Client: The target is a CBS domain-containing protein from a Marinimicrobia bacterium.

Target sequence: MDDFFDDELKQMEEREAAGEELITEAISLTDPIKSLSKGCLAIPEDSSLREVVNQFQKENIGCAILTKDEKISGIFTERDILLKVLGKKLDFEKEIVKDFMTKNPQALLPADPVSFALNKMVDGGFRNIPIVDEKRKPIGQVSILDVINHLGQFFHEEILNLPPEPLRKQNRREGG

Starting minibinder: SEEREEQRRQLRRLIKEALKAGDYIAVLLGMKIYIEVFGDPDAKPLTPEEFKELVEEILEMMQ

Modelled complex:
Amino acid sequence: MDDFFDDELKQMEEREAAGEELITEAISLTDPIKSLSKGCLAIPEDSSLREVVNQFQKENIGCAILTKDEKISGIFTERDILLKVLGKKLDFEKEIVKDFMTKNPQALLPADPVSFALNKMVDGGFRNIPIVDEKRKPIGQVSILDVINHLGQFFHEEILNLPPEPLRKQNRREGG
Amino acid sequence: SEEREEQRRQLRRLIKEALKAGDYIAVLLGMKIYIEVFGDPDAKPLTPEEFKELVEEILEMMQ
């Protein structure tokens, strides 16, 4: 039970060296989502629209994870304000965010791979994915831009290795 | 192969155009396809018809 595994390990090392660029791109999809996670704004689902808007402004965050009994029950974003609230002559002091939220949003665990977030965003059109613990308490979130930025560093390196058409519009600053 | 490299270049260009347009869902779809098809050495090559369908899907999202 001995030298047979030596050959397998050597082949794996040689394959990894030869395919370094390709392996790097594949690894970015397997990274745990917690590495991209940002803090979340958790708000009771029975809060007024005014309270949610105030929290967006105070925290400079555009996505709220809504809770019932401290567990995730919904998600509400600045985009929801644009699409569901503006132009309806609503009383923000009386309207309850639960009535406008996306109910029972798909969520991830911190150890889930980036690919799960990517697939949910592409297949469902979601721009924000909550991160919850095993008891479904919110502990973070990831945005579509967070995923794009995570993946984009590998695309940037490949773009630099090929002739770039867009660079002709980007000028160096000489005098600052 | 030459056809595979041409597909890779075309998809990369489409991703850049989607990013410039701010079509972030199309960007993610393009990135997913790029990594799954061209970033995995064991992935099956796409036929020209399969690649055309994927490109059309991304273009439809940008509308």

Consultant: All structures and binding effects here come from computation, not measurement.

Client: What do Y to W at binder position 24 and M to A at position 31 do to complex formation?

Consultant: It is predicted to be disfavoured. In helix 2 of the parent, meaning the best design so far, Y24 rests against target I144, L145 and I148, and M31 against target I148, L151 and F155. The variant has no reliable pose. Tryptophan may crowd this hydrophobic patch, or alanine may leave a gap.

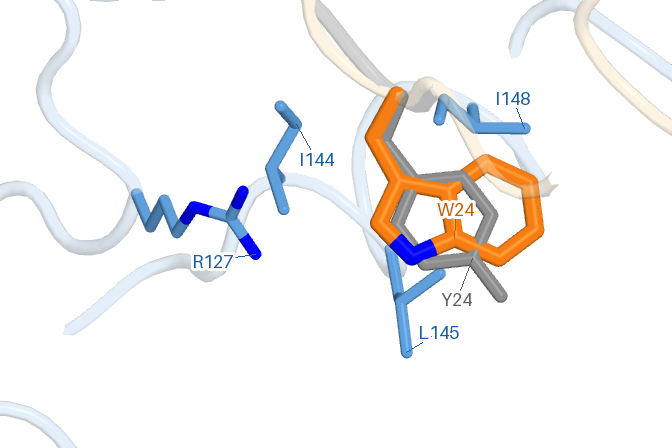
Y to W at position 24, overlaid on the parent's pose, with the old side chain gray, the new orange, and target R127, I144, L145 and I148 blue. Here and below, any dashes link polar atoms that lie close in one sampled model; the text follows the consensus of the predictions, so the two can differ.

Client: Is L to F at position 28 likely to hurt the interaction?

Consultant: Yes, it likely does. Binder L28, in helix 2, nestles among target M121, I144, V147 and I148. The variant cannot be placed confidently, but a rigid ring is plausibly too bulky there.

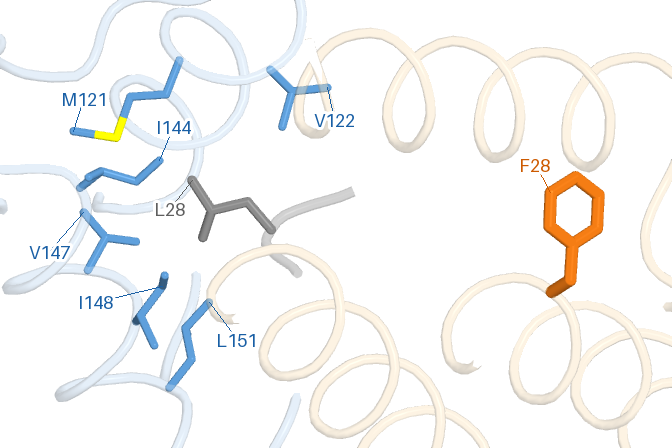
L to F at position 28, overlaid on the parent's pose, with target M121, I144, V147 and I148.

Client: How would you describe the impact of K to P at position 32?

Consultant: Negative, most likely. Binder K32 lies against target L118 and hydrogen-bonds to N119. No dependable pose emerges with proline, which lacks a backbone amide hydrogen and probably distorts helix 2.

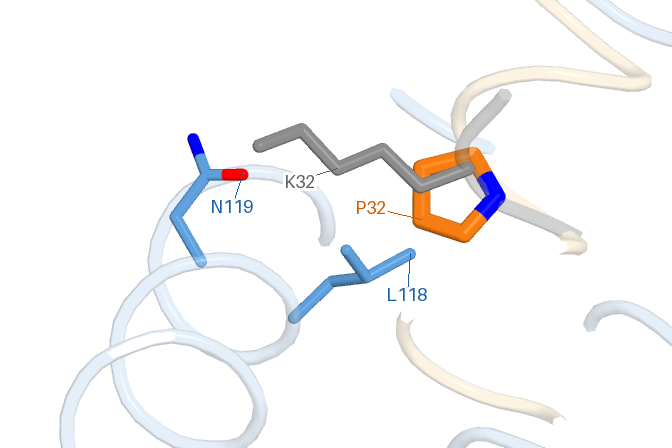
K to P at position 32, overlaid on the parent's pose, with target L118 and N119.

Client: What happens to binding with E to R at position 6?

Consultant: It is predicted to go up, so this becomes the parent. Neither side chain at this helix 1 position steadily touches the target. Binder L19 gains contact with target L162 while binder I15 loses target F155, which does not clearly explain the gain.

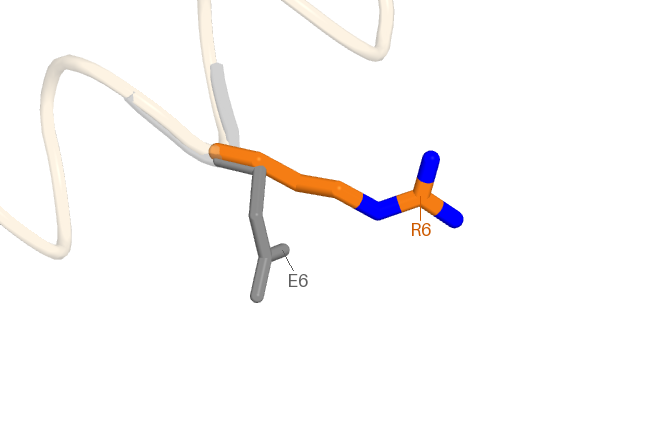
E to R at position 6, overlaid on the new pose, with no target residue nearby.

Client: Does a variant with E to K at position 57 bind better or worse than the parent?

Consultant: Better, by prediction, and it is kept. This helix 3 position has no lasting target contact either way. Binder K16 loses target E158, and binder K32 its hydrogen bond to target N119, so contacts offer no explanation. Added positive charge may suit this acidic target.

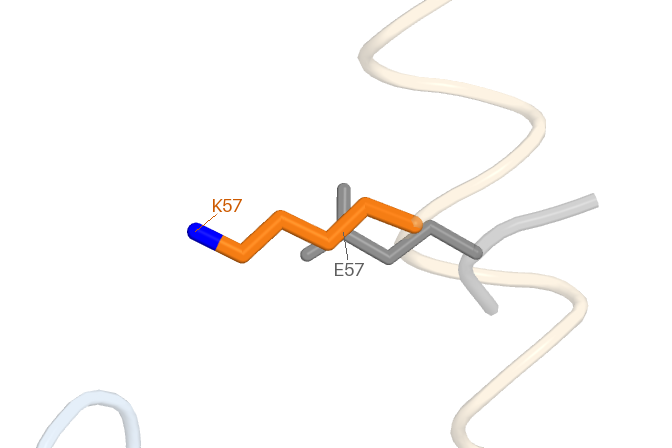
E to K at position 57, with no target residue nearby.

Client: Predict the outcome of I to M at position 25.

Consultant: Complex formation is predicted to be favoured, and the replacement carries forward. In helix 2, binder I25 touches target G125 and I144; M25 keeps both and adds target M121. The longer, flexible chain seems to reach more hydrophobic surface.

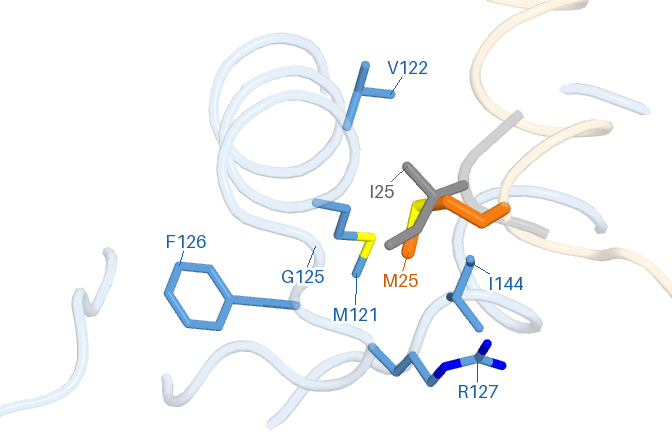
I to M at position 25, with target M121, G125 and I144.

Client: Is I to L at position 35 likely to hurt?

Consultant: Yes, binding is expected to weaken. Binder I35, in helix 2, meets target E25, L29, L151 and F155, and leucine loses E25. The two are equal in size, so the branching probably matters.

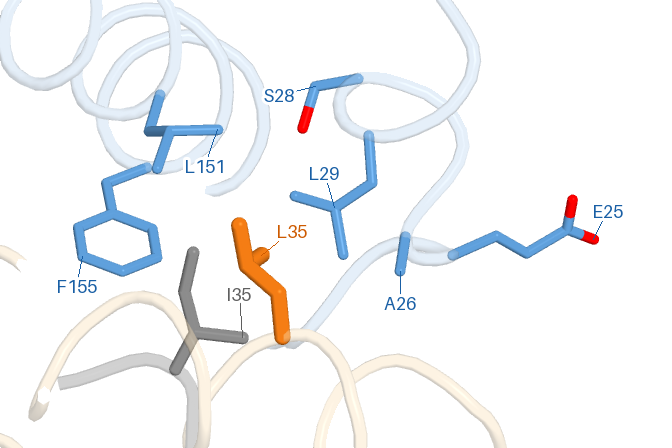
I to L at position 35, with target E25, L29, L151 and F155.

Client: What is the impact of V to W at position 27 with Q to Y at position 63?

Consultant: Strongly negative, most likely. Binder V27, in helix 2, sits against target I148, while Q63, at the binder's tail, has no stable contact. The variant yields no trustworthy pose. I suspect tryptophan overfills a small space, though neither replacement is isolated.

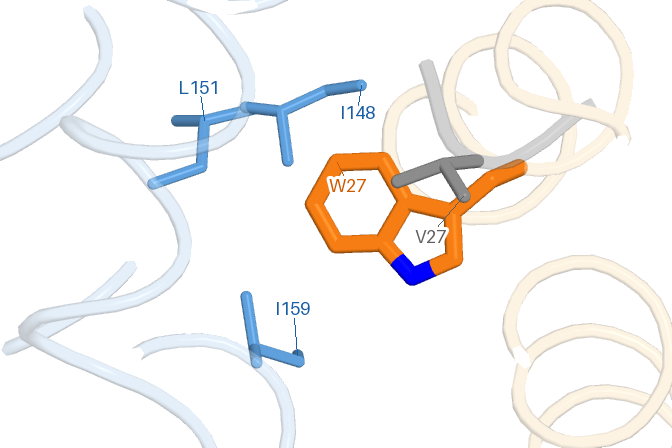
V to W at position 27, with target I148, L151 and I159.

Client: What happens to binding with G to M at position 39?

Consultant: It is predicted to stay put, so the parent stands. Binder G39, ending helix 2, only grazes target L22 and A26, whereas methionine leans on target I23. The binder shifts and its K32 regains the hydrogen bond to target N119, without net benefit.

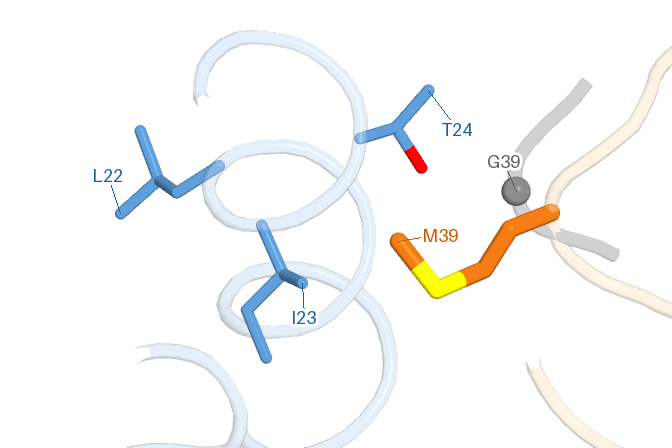
G to M at position 39, with target L22, I23 and T24.

Client: I'm considering E to M at position 17, Y to F at position 24 and E to G at position 36. Better or worse?

Consultant: Worse; predicted binding drops. Binder position 17, in helix 1, loses target F5, and position 36 loses a faint touch on target N119. F24 keeps tyrosine's partners. The pose moves, and binder K32 gains bonds to target N119 and D123. Glycine may loosen helix 2, but the effects cannot be separated.

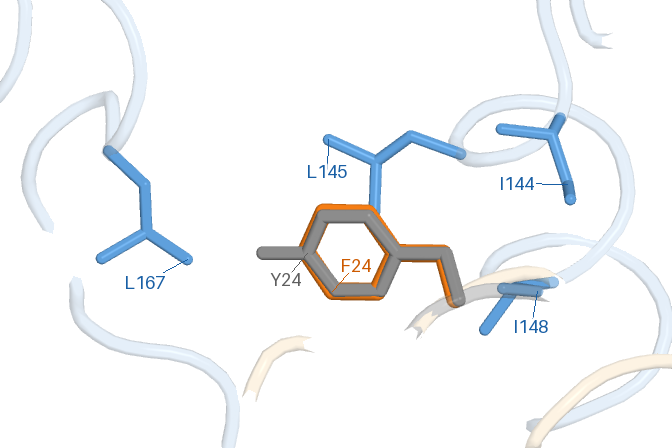
Y to F at position 24, overlaid on the new pose, with target I144, L145 and I148.

Client: What does L to A at position 29 do to complex formation?

Consultant: It is predicted to be disfavoured. Both side chains reach target V122 from helix 2, and a shift brings binder L28 onto target I148. Alanine presumably covers V122 less fully.

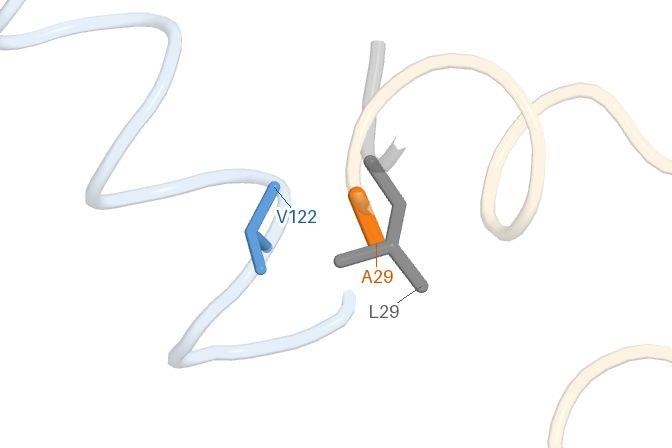
L to A at position 29, with target V122.

Client: Would Y to E at position 24, L to K at position 29 and G to M at position 39 hurt?

Consultant: No, they are predicted to help, and all three enter the parent. Binder E24 keeps target I144 and I148, drops L145 and forms a salt bridge with R127. Binder K29 still covers target V122, probably with its hydrocarbon stem, and M39 reaches target I23 and I27. As the binder resettles, its L28 gains target I148 and its L19 loses target L162. The salt bridge is an attractive explanation, but no replacement earns sole credit.

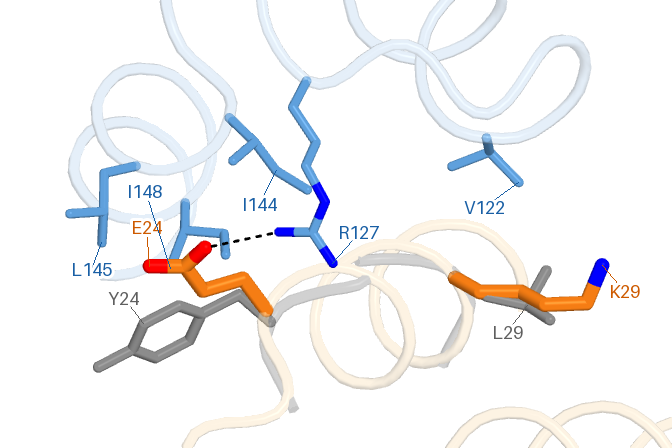
Y to E at position 24 and L to K at position 29, overlaid on the new pose, with target V122, R127, I144 and I148.

Client: How would you describe R to T at position 12 with K to R at position 32?

Consultant: Positive, most likely, and both are kept. In helix 1, binder R12 has no steady partner by now, whereas T12 touches target I159 in an altered pose. Binder R32 retains lysine's packing against target L118 and V122, hydrogen-bonds to N119 and adds a salt bridge with D123. Arginine's broad charged tip may serve both polar partners, though T12 could also contribute.

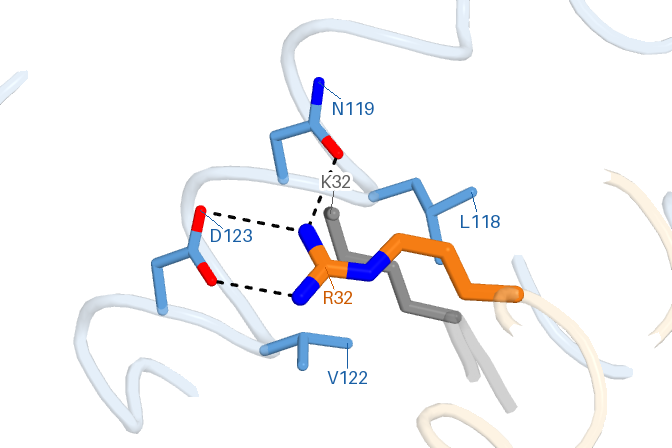
K to R at position 32, with target L118, N119, V122 and D123.

Client: What happens to binding with D to N at position 40?

Consultant: It is expected to stay put, and the parent keeps D40. The pose moves, but neither residue in this binder loop holds a target contact.

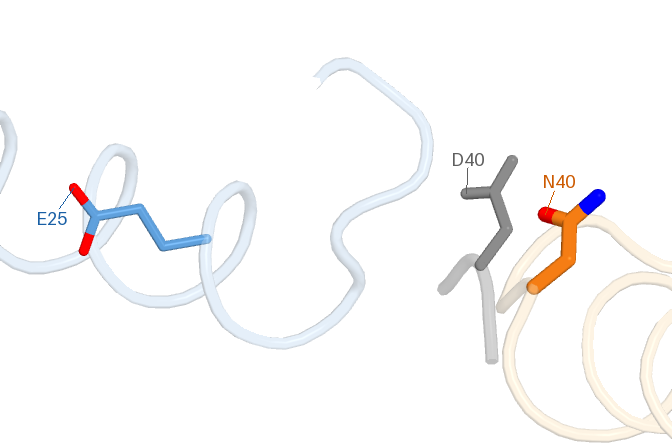
D to N at position 40, with target E25.

Client: Is K to E at position 20 with I to L at position 35 better or worse than the parent?

Consultant: Neither; predicted binding is about the same, and the parent stays. Binder position 20, in helix 1, loses target L9, and position 35 keeps target L29 and F155 but loses L151. The contacts do not explain why this costs so little.

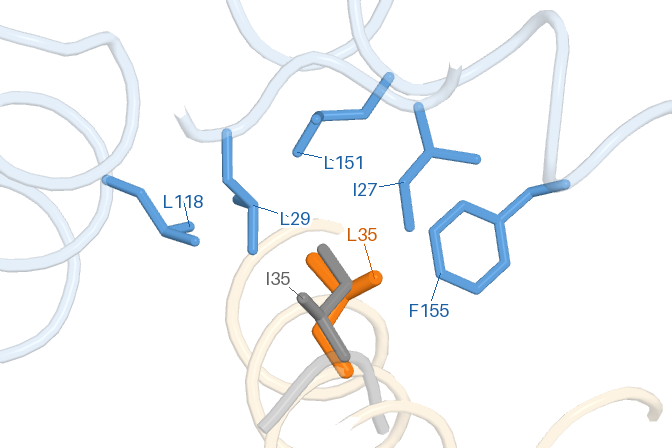
I to L at position 35, with target L29, L151 and F155.

Client: Predict the outcome of T to R at position 12, I to L at position 35 and E to A at position 53.

Consultant: Complex formation is predicted to be disfavoured. Binder R12 keeps target I159 and adds a salt bridge and backbone hydrogen bond with E158. L35 retains isoleucine's partners, and position 53, in helix 3, has none either way. The binder shifts, bringing its M39 onto target I23. These gains leave the decline unexplained.

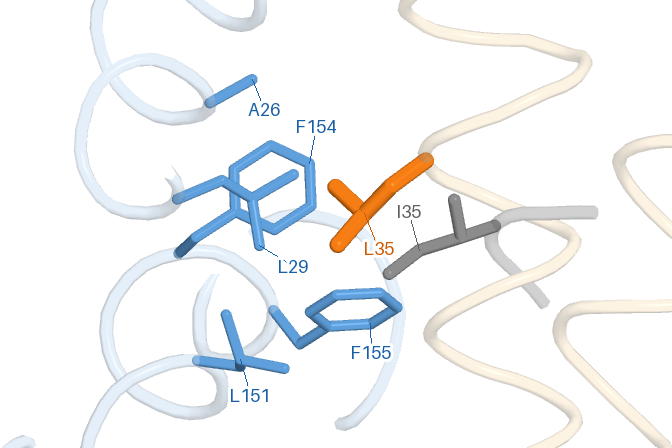
I to L at position 35, with target L29, L151, F154 and F155.

Client: Is E to Q at position 50 likely to hurt?

Consultant: No, the interaction probably stays the same, and the parent is retained. The pose changes, but this helix 3 position makes no persistent target contact with either side chain.

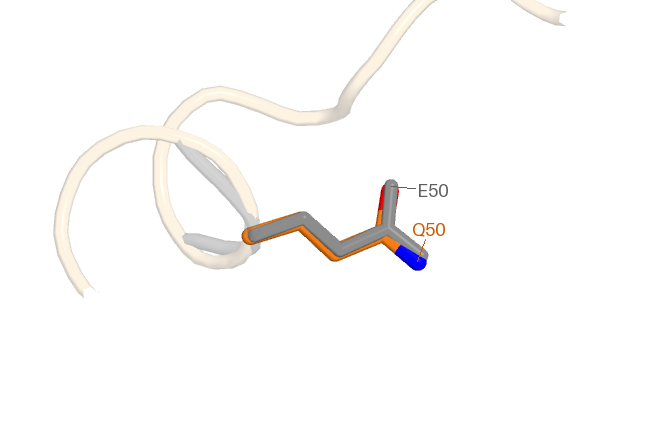
E to Q at position 50, overlaid on the new pose, with no target residue nearby.

Client: Which design is best overall?

Consultant: The one carrying R6, T12, E24, M25, K29, R32, M39 and K57. It is predicted to bind far better than the start, with a confidently modelled interface.

Final sequence: SEERERQRRQLTRLIKEALKAGDEMAVLKGMRIYIEVFMDPDAKPLTPEEFKELVEKILEMMQ

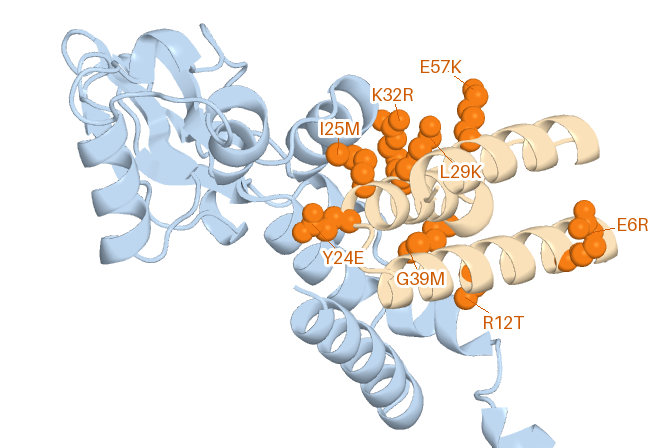
The final complex, with the target pale blue, the binder pale orange and side chains that differ from the start as orange spheres.

Client: What does this target want from a binder?

Consultant: The predictions favour a closely fitted hydrophobic face on helix 2. Binder M25, V27, L28 and M31 cover the patch formed by target M121, I144, I148 and L151, while binder Y34 and I35 meet target F155. Flexible methionine suits position 25, leucine suits 28, and isoleucine is the safer choice at 35.

Around that face, they favour side chains that combine packing with charge: binder E24 by target R127, R32 by target N119 and D123, and a long chain at 29 over target V122. Helix 1 adds T12 against target I159, and K16, L19 and K20 around target L9. Away from the interface, basic residues are preferred to glutamate at binder positions 6 and 57.

They argue against phenylalanine at 28, alanine at 29 and proline at 32. Tryptophan at 24 or 27, alanine at 31 and glycine at 36 are also suspect, though each appears only alongside other replacements.